The site on this target asks a binder to do two things at once. Its middle is a greasy surface built mostly from helices, with leucine, isoleucine, alanine, proline and a phenylalanine exposed side by side. Around that runs a rim of charged and polar residues, glutamates and arginines among them. A binder has to cover the middle with nonpolar side chains that really fit, and still give the rim suitable polar partners. A side chain that suits one zone can be a poor choice a few ångströms away.

The target is the middle component of a three component ABC system from Alicyclobacillus, possibly one domain of it. The binder is a nanobody, and both chains are numbered sequentially, not by an antibody scheme. Every structure and every binding call on this page is computed; nothing here has been measured.

Target sequence: MGIENLAELSFNPFHMARIIMYFLSAAGGAASFPRVYLVLPMVLYDPSRSVLMRANARSSLYSLFLDDQSKREHLAGLQRRYMEYKPLTNESLVVGASREWLKVDSTIAVSQLVRYQDITEPNLRGLYKAAHYLGVILHKEPHDARVFMSLGVYPV
Starting nanobody: QVQLVESGGGSAQPGGSLRLSCAVSGSLSLVVSLGWFRQAPGKQRELVARIDSLFGSTNYADSVKGRFTISRDNGWNTVYLQSNSLKPEDSAVYYCNVRKYNPAEGGSVDYWGQGTQVTVSS

In silico complex, binder last:
């Protein structure tokens, strides 16, 4: 491969849109705009991705990140990352909508459900598993305001 | 936007070891890879080792395979190069590198430290 850097390929908006699809598929098929902007800064950051990769169906936002101080450290710098990933998330939503993978209205919905369990390459499956479990844990939280207050993030 | 500070350079005997460290501060968003390059006098800067951000895949120059090991901490605040079985031809200024994806331009941007000298006796 010429420039055969998986990380550079993984960061293109096409692939970022796929990550968002795995999140939405586990979040009941759709989510509010502010929630979708959490996906890339949490999944593409090693400490929070590692926590999400070890999650299961019984996990919660509280049990994974918030129930003691050492777990909160996995969210360090999230506010800055939330803001800095916005342009990439925006590009990903545009690509996803143009490819009819996502429907972008008052909420963001996935057009077709995807399952990380169908991925055989272990690195990619782990990445999509992290997105999936972020979807699971946020979907358990009905109120955006509580989610963002708990994470210490202003979703502007 | 990213600040890189190398340490751990110095003098070594042939067959010896050095551990280089790079403190990474500033924005760690959109990091593609972290790495080490080196430049000997009169030569071009060359890749020594690189580790990708998402999957931890490593890439080494042929001249250092089996002797050098790149690693990073969780969160990428420190990147290490463990340099074993040093040879005189490893003498160079070693530079820490962070590569970040730039969505505005659709490509990558490299950030560099100021370098640390490694000298192996001949």
């Amino acid at each position: 491969m010429g420039i055969e850097n998986l990380a550079e390929l993984s960061f293109n908006p096409f692939h970022m849109a796929r990550i968002i699809m795995y999140f939405l598929s586990a979040a009941g098929g759709a989510a509010s705009f502010p929630r979708v902007y959490l996906v890339l800064p949490m999944v593409l950051y090693d400490p929070s991705r590692s926590v999400l990769m070890r999650a299961n169906a019984r996990s919660s936002l509280y049990s994974l990140f918030l129930d003691d101080q050492s777990k909160r450290e996995h969210l360090a710098g999230l506010q800055r990352r939330y803001m800095e990933y916005k342009p990439l998330t925006n590009e990903s939503l545009v690509v996803g909508a143009s490819r009819e993978w996502l429907k972008v209205d008052s909420t963001i919905a996935v057009s077709q459900l995807v399952r990380y369990q169908d991925i055989t390459e272990p690195n990619l499956r782990g990445l999509y598993k992290a997105a999936h479990y972020l979807g699971v844990i946020l979907h358990k939280e009905p109120h955006d305001a509580r989610v963002f207050m708990s994470l210490g993030v202003y979703p502007v | 936007q990213v600040q890189l500070v190398e340490s751990g350079g110095g003098s070594a005997q042939p067959g010896g070891s050095l551990r280089l460290s790079c403190a990474v501060s500033g924005s760690l968003s959109l990091v593609v890879s972290l790495g080490w390059f080196r430049q000997a006098p009169g030569k071009q800067r060359e890749l020594v080792a690189r580790i990708d951000s998402l999957f931890g895949s490593t890439n080494y120059a042929d001249s250092v395979k089996g002797r050098f090991t790149i690693s990073r901490d969780n969160g990428w605040n420190t990147v290490y190069l463990q340099s074993n079985s040093l040879k005189p031809e490893d003498s160079a200024v070693y530079y820490c590198n962070v590569r970040k994806y730039n969505p505005a331009e659709g490509g990558s941007v490299d950030y560099w430290g100021q370098g640390t000298q490694v000298t192996v006796s001949s």

In the starting model, CDR1 of the binder runs along the target's Glu84, Tyr85 and Leu88, with Val32 on Ala7 and Phe11. CDR2 lies over the greasy middle, where Phe55 is the largest nonpolar group. CDR3 adds Tyr101 against Phe11 and a salt bridge from Arg99 to Glu8. Framework residues Arg72, Asn74 and Trp76 touch the target's Asp46 and Pro47 at the edge. This design is the first current lead.

The first variant carries p.Leu54Ile, in CDR2. Leu54 packs against the target's Phe11 and Leu44, and its backbone hydrogen-bonds to Arg49. Assuming the binder acquires this mutation, the complex is predicted to be about as stable as before, so the lead stays as it is. Ile54 keeps Phe11 and the backbone bond but loses Leu44. The two side chains are equally greasy and similar in size, which probably explains the small effect.

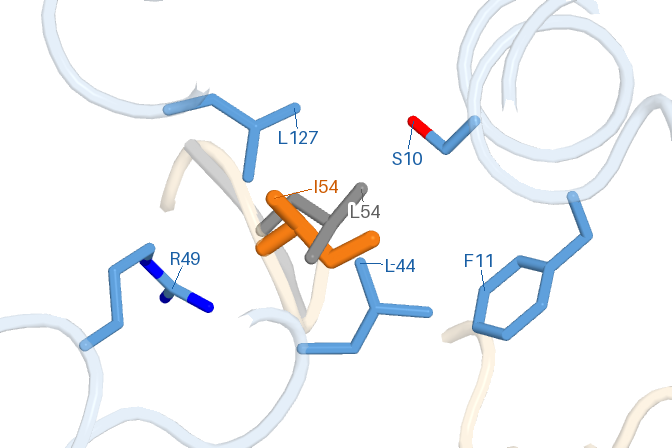
p.Leu54Ile in close-up, with the old side chain in gray, the new one in orange, and the target's Ser10, Phe11, Leu44, Arg49 and Leu127 in blue. In every panel, a dashed line is a polar contact in that particular model; only those that persist from model to model count as bonds in the text.

Looked at p.Ser27Asp today. Ser27 sits at the start of CDR1 and hydrogen-bonds to the target's Glu84. Predicted call: a large loss of binding, and the lead is unchanged. The model gives no reliable placement for Asp27, so its contacts can't be read. A likely reason is charge, since the mutation brings a second acid up to a glutamate.

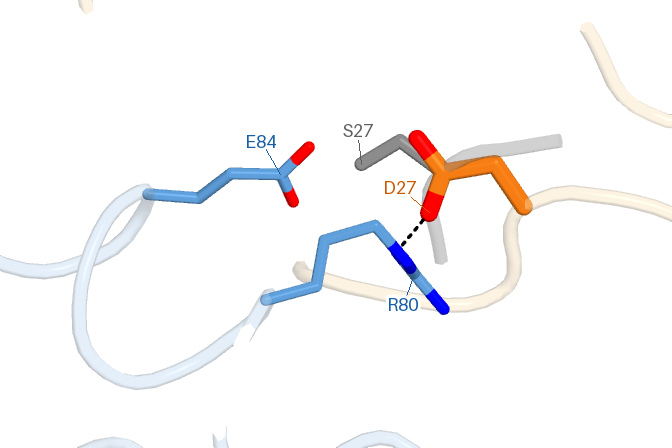
p.Ser27Asp in close-up, with the target's Arg80 and Glu84.

The next variant combines p.Leu30Trp in CDR1 with p.Phe55Thr in CDR2. Leu30 packs on the target's Tyr85 and Leu88 and makes a backbone hydrogen bond to Tyr85, while Phe55 packs on Asn123 and Leu127. For the pair, binding is predicted to deteriorate badly versus the current lead, which is kept. Neither new residue is placed with confidence. Threonine is smaller and more polar than phenylalanine, so lost greasy surface is one plausible cause, but the two mutations come together and their shares can't be separated here.

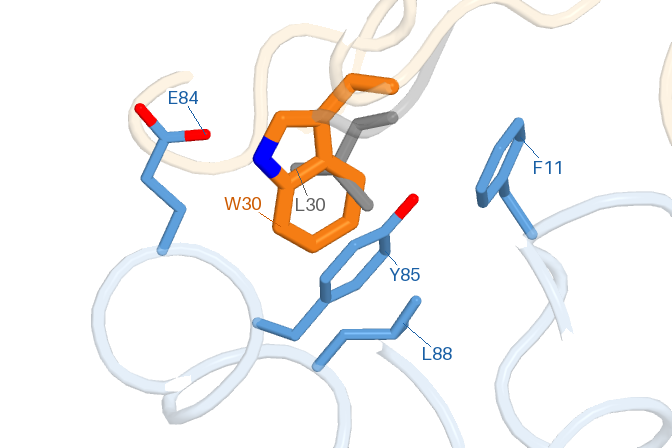
p.Leu30Trp in close-up, with the target's Phe11, Glu84, Tyr85 and Leu88.

Position 30 also gets p.Leu30Met, this time alone. The leucine it replaces has the contacts just described, to Tyr85 and Leu88. The mutation probably improves binding, by the model's estimate, and the variant becomes the current lead. Met30 keeps both neighbors and the backbone hydrogen bond to Tyr85, and it also packs on the target's Phe11. Methionine is long, flexible and nonpolar, which may let it settle among these three residues.

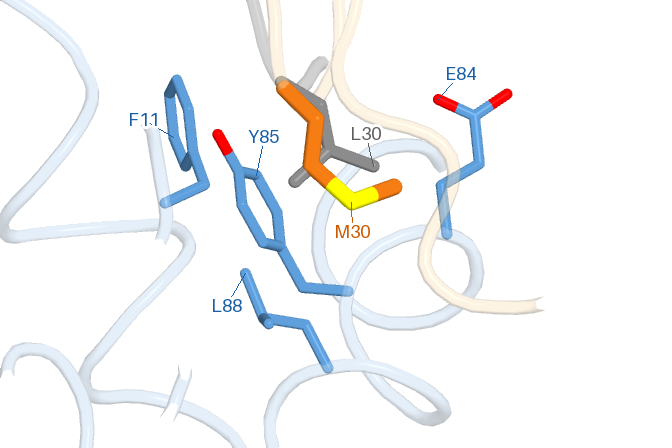
p.Leu30Met in close-up, with the target's Phe11, Glu84, Tyr85 and Leu88.

Let's talk about p.Phe55Val, in CDR2. In the lead, Phe55 packs on the target's Leu6, Leu9, Asn123 and Leu127. The mutation is predicted to hurt binding to the target severely, and it isn't carried forward. Val55 touches only Asn123. Nearby, Leu54 gains Ser10 but loses its backbone bond to Arg49, and Ser108 in the binder picks up Glu8. The simplest reading is size: valine is too small to cover the leucines that the phenylalanine ring reaches.

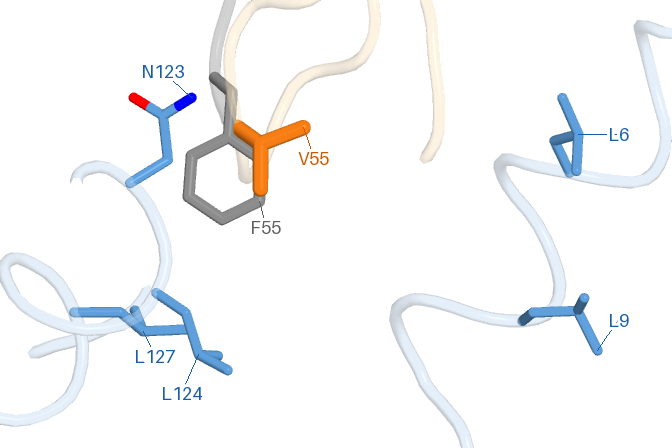
p.Phe55Val in close-up, with the target's Leu6, Leu9, Asn123, Leu124 and Leu127.

Next to it, p.Leu54Asn puts a polar amide where Leu54 packs on the target's Leu44 and hydrogen-bonds through its backbone to Arg49. Assuming the binder acquires this mutation, the complex is predicted to be less stable, and the lead remains. Asn54 trades both contacts for a hydrogen bond to Ser10. Phe55 also loses Leu6, and Pro103 in CDR3 loses Pro87. One new polar contact probably doesn't repay the nonpolar packing given up.

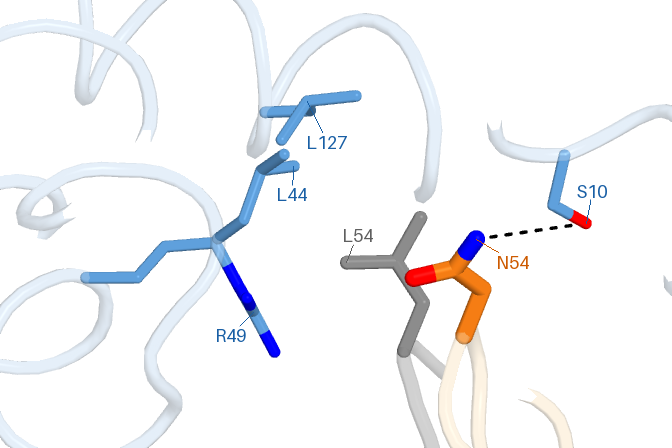
p.Leu54Asn in close-up, with the target's Ser10, Leu44, Arg49 and Leu127.

Looked at p.Asp52Leu today. This CDR2 residue lies over the greasy middle, yet Asp52 has no steady contact with the target in the current lead, although the starting model puts it against Ala7. Predicted call: better binding, and the variant takes over as the lead. Leu52 packs on the target's Ile3, Leu6 and Ala7. Around it, the binder's Arg50 forms a salt bridge with Glu4, and Ser57 and Asn59 both reach Ile3, while Ser29 gives up its packing on Glu84 and Leu54 its backbone bond to Arg49. The likely reason is polarity: a charged side chain gains little on a nonpolar patch that leucine can cover.

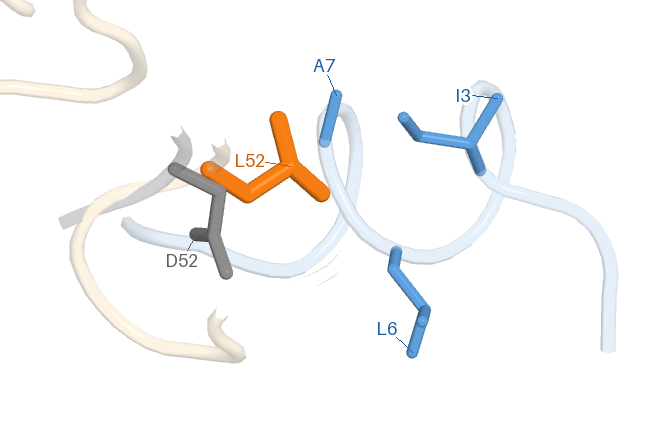
p.Asp52Leu in close-up, with the target's Ile3, Leu6 and Ala7.

The next variant pairs p.Met30Phe in CDR1 with p.Thr58Ile in CDR2. Met30 packs on the target's Phe11, Tyr85 and Leu88 with a backbone hydrogen bond to Tyr85; Thr58 only grazes Ile3. For the pair, binding is predicted to be far weaker than in the current lead, which stays in place. Phe30 loses Leu88, Ile58 finds no steady partner, and the whole binder shifts. Leu52 drops Leu6 and Ala7, and Phe55 drops Leu127. The shift plausibly costs more than either local change, but this variant can't say which mutation causes it.

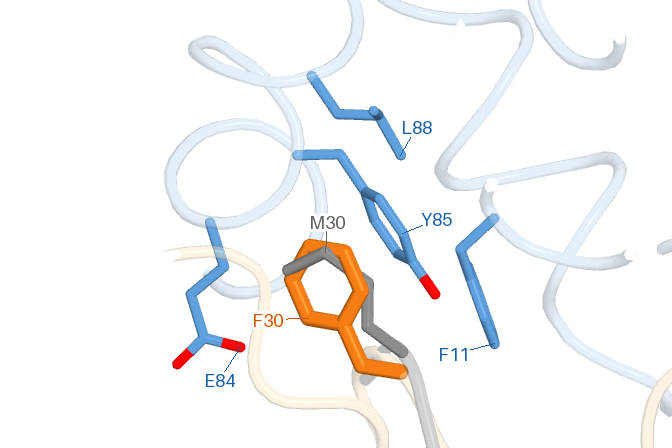
p.Met30Phe, from the variant that also carries p.Thr58Ile, with the target's Phe11, Glu84, Tyr85 and Leu88.

In CDR3, p.Tyr101Phe removes a single hydroxyl. Tyr101 packs on the target's Phe11 and Leu88 and hydrogen-bonds to Glu91. The mutation probably impairs binding, according to the prediction, and the lead is kept. Phe101 holds on to Phe11 alone. Elsewhere, Arg50 loses its salt bridge to Glu4, Leu52 loses Leu6 and Phe55 loses Leu124. Phenylalanine can't replace the hydroxyl's hydrogen bond, which may contribute, though so many neighbors move that this is only a partial explanation.

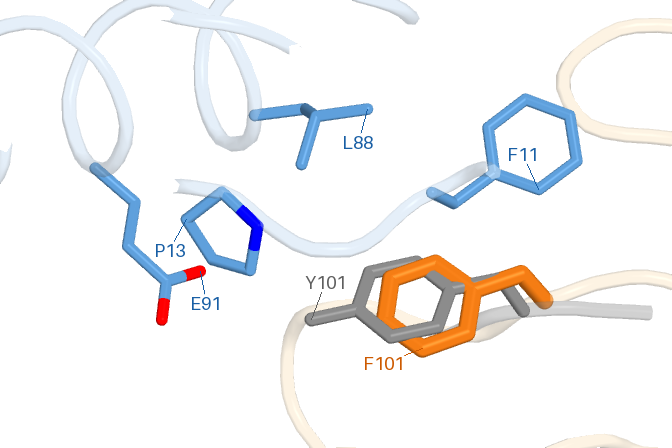
p.Tyr101Phe in close-up, with the target's Phe11, Pro13, Leu88 and Glu91.

Let's talk about p.Leu54Ile again, now on a lead that also has Met30 and Leu52. Here Leu54 packs on the target's Leu44 and Leu127. The mutation isn't predicted to change binding to the target appreciably, and the lead stays put. Ile54 keeps both leucines, adds Phe11 and makes the backbone hydrogen bond to Arg49, while Tyr101 lets go of Glu91. As before, one greasy side chain replaces another of similar size, which fits a neutral call.

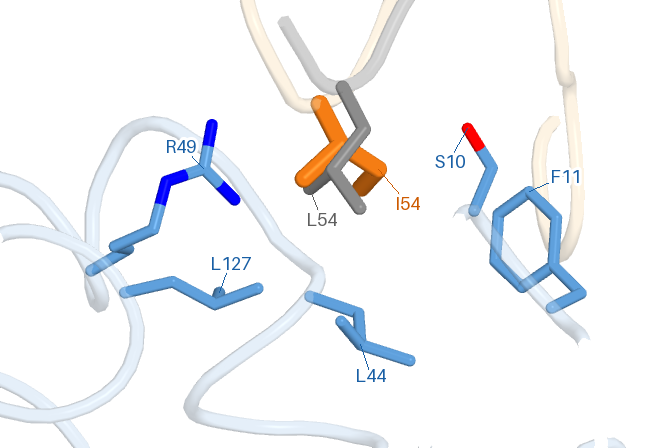
p.Leu54Ile on the lead with Met30 and Leu52, with the target's Ser10, Phe11, Leu44, Arg49 and Leu127.

Another double variant joins p.Met30Arg and p.Leu52Gly. Met30 has its three nonpolar neighbors, Phe11, Tyr85 and Leu88; Leu52 covers Ile3, Leu6 and Ala7. Assuming the binder acquires both mutations, the complex is predicted to be much less stable, and neither is carried forward. Arg30 keeps Phe11 and Tyr85, and its side chain hydrogen-bonds to the backbone of the target's Glu84, but Leu88 is lost. Gly52 merely brushes Glu8, and the pose shifts. Glycine has no side chain to cover the greasy patch, a probable part of the cost, though the arginine's share remains unknown.

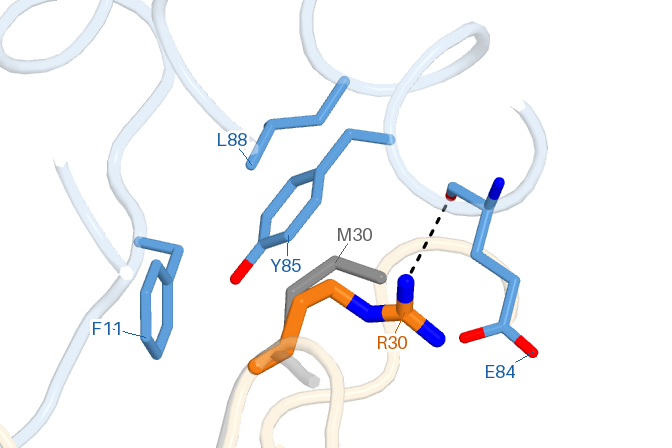
p.Met30Arg, from the variant that also carries p.Leu52Gly, with the target's Phe11, Glu84, Tyr85 and Leu88.

This variant carries p.Met30Phe by itself. Met30 still packs on Phe11, Tyr85 and Leu88, with its backbone bonded to Tyr85. Binding is predicted to deteriorate versus the current lead, though less severely than when p.Thr58Ile comes along, and the methionine stays. Phe30 keeps every one of those contacts and adds Glu84. Tyr101 loses its bond to Glu91 and Pro103 its packing on Pro87. The contact list doesn't really explain the result; a stiff aromatic ring may simply fit less well here than flexible methionine.

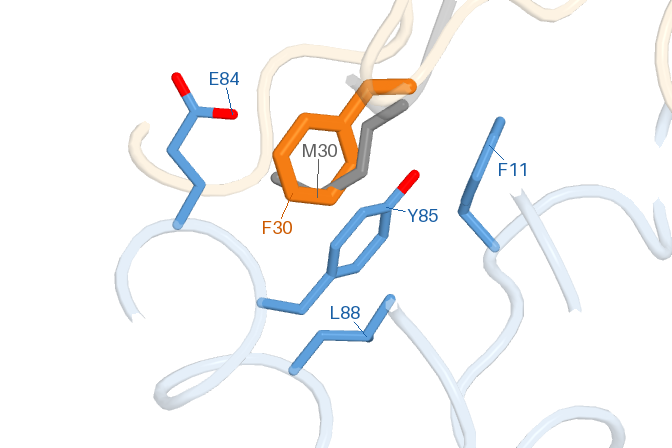
p.Met30Phe as a single mutation, with the target's Phe11, Glu84, Tyr85 and Leu88.

Looked at p.Met30Pro with p.Pro103Ile today. The first replaces the CDR1 methionine on Phe11, Tyr85 and Leu88; the second replaces a CDR3 proline that packs on the target's Pro87. Predicted call: a large drop in binding, with the lead unchanged. Neither new side chain is placed reliably, so the contacts offer no explanation. Proline is shorter and more rigid than methionine, which may matter, but the pair leaves the blame undivided.

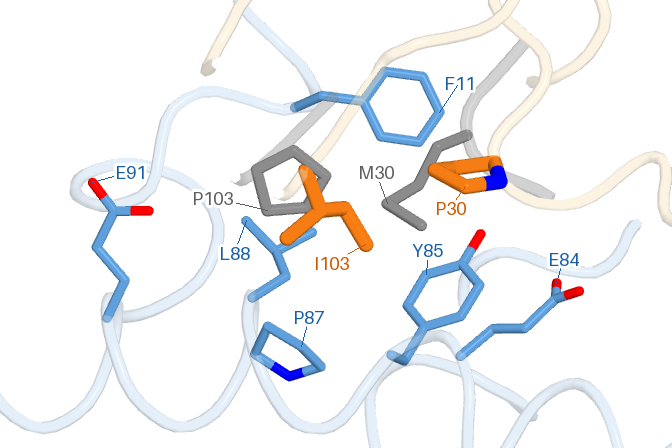
p.Met30Pro and p.Pro103Ile in close-up, with the target's Phe11, Glu84, Tyr85, Pro87, Leu88 and Glu91.

Back at the start of CDR1, p.Ser27Tyr swaps a small hydroxyl side chain for a large one. Ser27 hydrogen-bonds to the target's Glu84. The mutation probably impairs binding strongly, in the model's view, and serine is retained. Tyr27 keeps a hydrogen bond to Glu84 and also packs on Glu84 and Arg80. Its neighbors pay, however: Met30 loses Leu88 and its backbone bond to Tyr85, and Ser29 loses Tyr85. Bulk is the likely problem, as the polar contact itself survives.

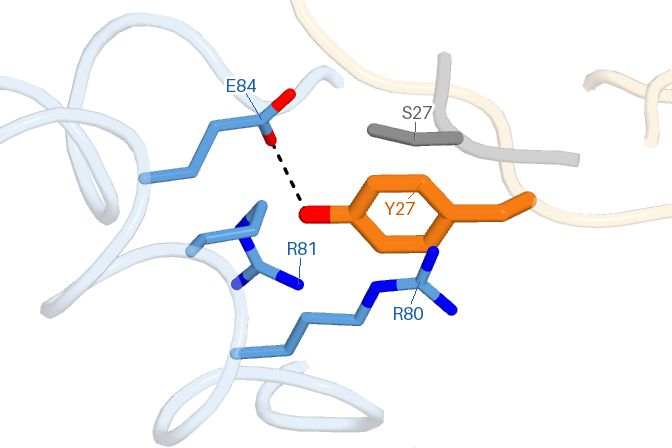
p.Ser27Tyr in close-up, with the target's Arg80, Arg81 and Glu84.

Let's talk about p.Leu54Ile together with p.Pro103Val. Leu54, in CDR2, packs on the target's Leu44 and Leu127; Pro103, in CDR3, packs on Pro87. Together they are predicted to help binding to the target, and the double variant becomes the current lead. Ile54 packs on Ser10, Phe11 and Leu44 and regains the backbone bond to Arg49. Val103 keeps Pro87 and adds Leu88. The isoleucine alone is neutral on this same background, so the gain seems to need the valine, whose nonpolar side chain suits Leu88. Valine alone is untested, so a joint effect remains possible. Tyr101 again loses its bond to Glu91, evidently without ruining the result.

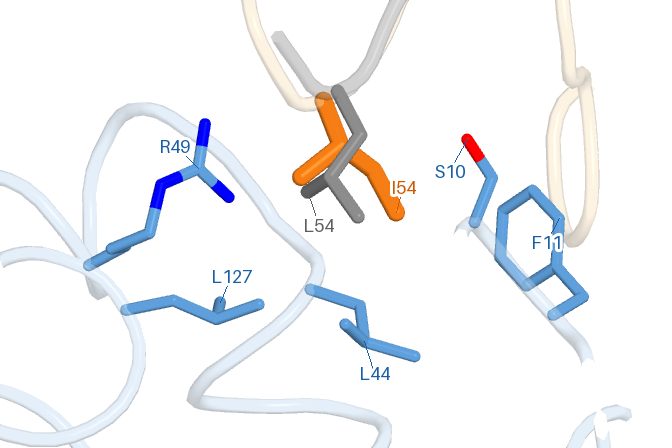
p.Leu54Ile, from the variant that also carries p.Pro103Val, with the target's Ser10, Phe11, Leu44, Arg49 and Leu127.

Further along CDR2, p.Ser57Met lengthens a side chain that packs on the target's Ile3. Assuming the binder acquires this mutation, the complex is predicted to be roughly as stable as before, and the lead keeps its serine. Met57 holds Ile3 and adds Leu6, while Ile54 loses Ser10. Leu52 already covers both Ile3 and Leu6, so extra nonpolar surface may add little.

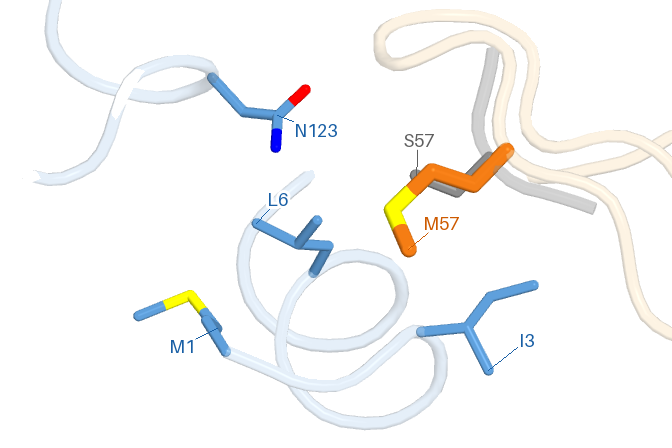
p.Ser57Met in close-up, with the target's Met1, Ile3, Leu6 and Asn123.

Looked at p.Gly26Leu today. Gly26 lies at the edge of CDR1 and makes only passing contact with the target's Arg80. Predicted call: next to no effect on binding, and the lead is unchanged. Leu26 has no steady contact with the target, and Ile54 loses Ser10. A residue this marginal to the interface probably has little influence either way.

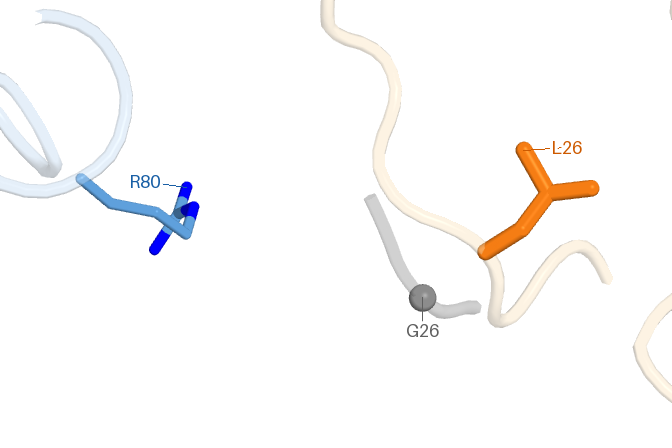
p.Gly26Leu in close-up, with the target's Arg80.

The next variant brings p.Ser29Gly in CDR1 and p.Phe55Leu in CDR2. Ser29 hydrogen-bonds to the target's Glu84 and packs on Glu84 and Tyr85; Phe55 packs on Leu6, Asn123, Leu124 and Leu127. For this pair, binding is predicted to fall far below the current lead, which is kept. Gly29 retains only a backbone hydrogen bond to Glu84, and Leu55 touches only Asn123. Arg50 loses Glu4, and Leu52 loses Ile3 and Leu6, while Lys100 gains a salt bridge with Glu84. Leucine is smaller than phenylalanine and leaves the greasy pocket largely uncovered, a likely contributor, but the glycine's share can't be isolated.

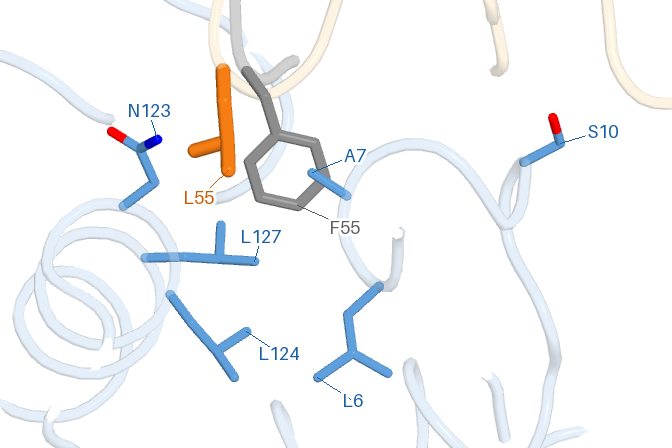
p.Phe55Leu, from the variant that also carries p.Ser29Gly, with the target's Leu6, Ala7, Ser10, Asn123, Leu124 and Leu127.

The best design overall is therefore the lead carrying p.Leu30Met, p.Asp52Leu, p.Leu54Ile and p.Pro103Val. It is predicted to bind far better than the starting nanobody, and its modelled interface is confident.

Final nanobody: QVQLVESGGGSAQPGGSLRLSCAVSGSLSMVVSLGWFRQAPGKQRELVARILSIFGSTNYADSVKGRFTISRDNGWNTVYLQSNSLKPEDSAVYYCNVRKYNVAEGGSVDYWGQGTQVTVSS

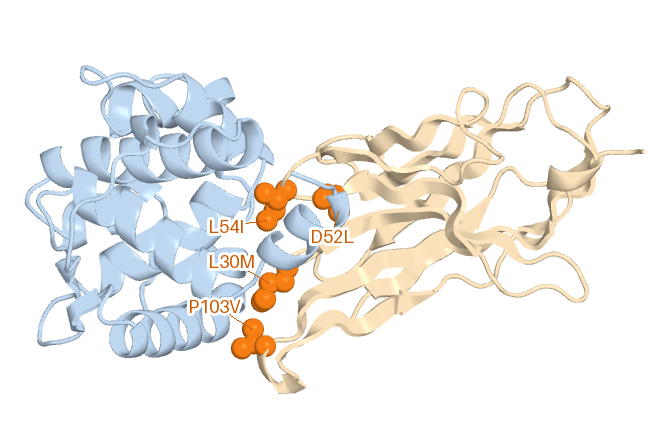
The whole final complex, with the target in pale blue, the binder in pale orange, and the side chains that differ from the start as orange spheres.

What the predictions favor is a nonpolar CDR2 held between a carefully fitted CDR1 and a supporting CDR3. Position 55 looks like the anchor. It wants phenylalanine, over the target's Leu6, Asn123, Leu124 and Leu127; valine alone costs a great deal, and threonine and leucine appear only in double variants that also fail badly. Position 52 wants a nonpolar side chain such as leucine on Ile3, Leu6 and Ala7. Aspartate is worse there, and glycine looks poor, though it is tried only beside another mutation. Position 54 accepts leucine or isoleucine about equally, but not asparagine.

In CDR1, position 30 favors flexible, nonpolar methionine among Phe11, Tyr85 and Leu88. Leucine is somewhat worse, and so is phenylalanine; tryptophan, arginine and proline all sit in failing pairs, so their own costs are uncertain. Position 27 wants to stay a small, uncharged polar residue beside Glu84, since both an added acid and a bulky tyrosine are predicted to do serious harm. Serine at 29 makes similar contacts and is worth keeping, though its value isn't isolated.

In CDR3, tyrosine at 101 is preferred to phenylalanine, but its bond to Glu91 comes and goes, so that bond alone can't be the reason. Valine at 103 appears useful against Pro87 and Leu88, with the caveat that it is tested only with Ile54. Positions 26 and 57 tolerate change without clear benefit. Overall, the things to avoid are charge or polarity over the greasy middle, small residues where Phe55 sits, and bulk or negative charge crowded against Glu84.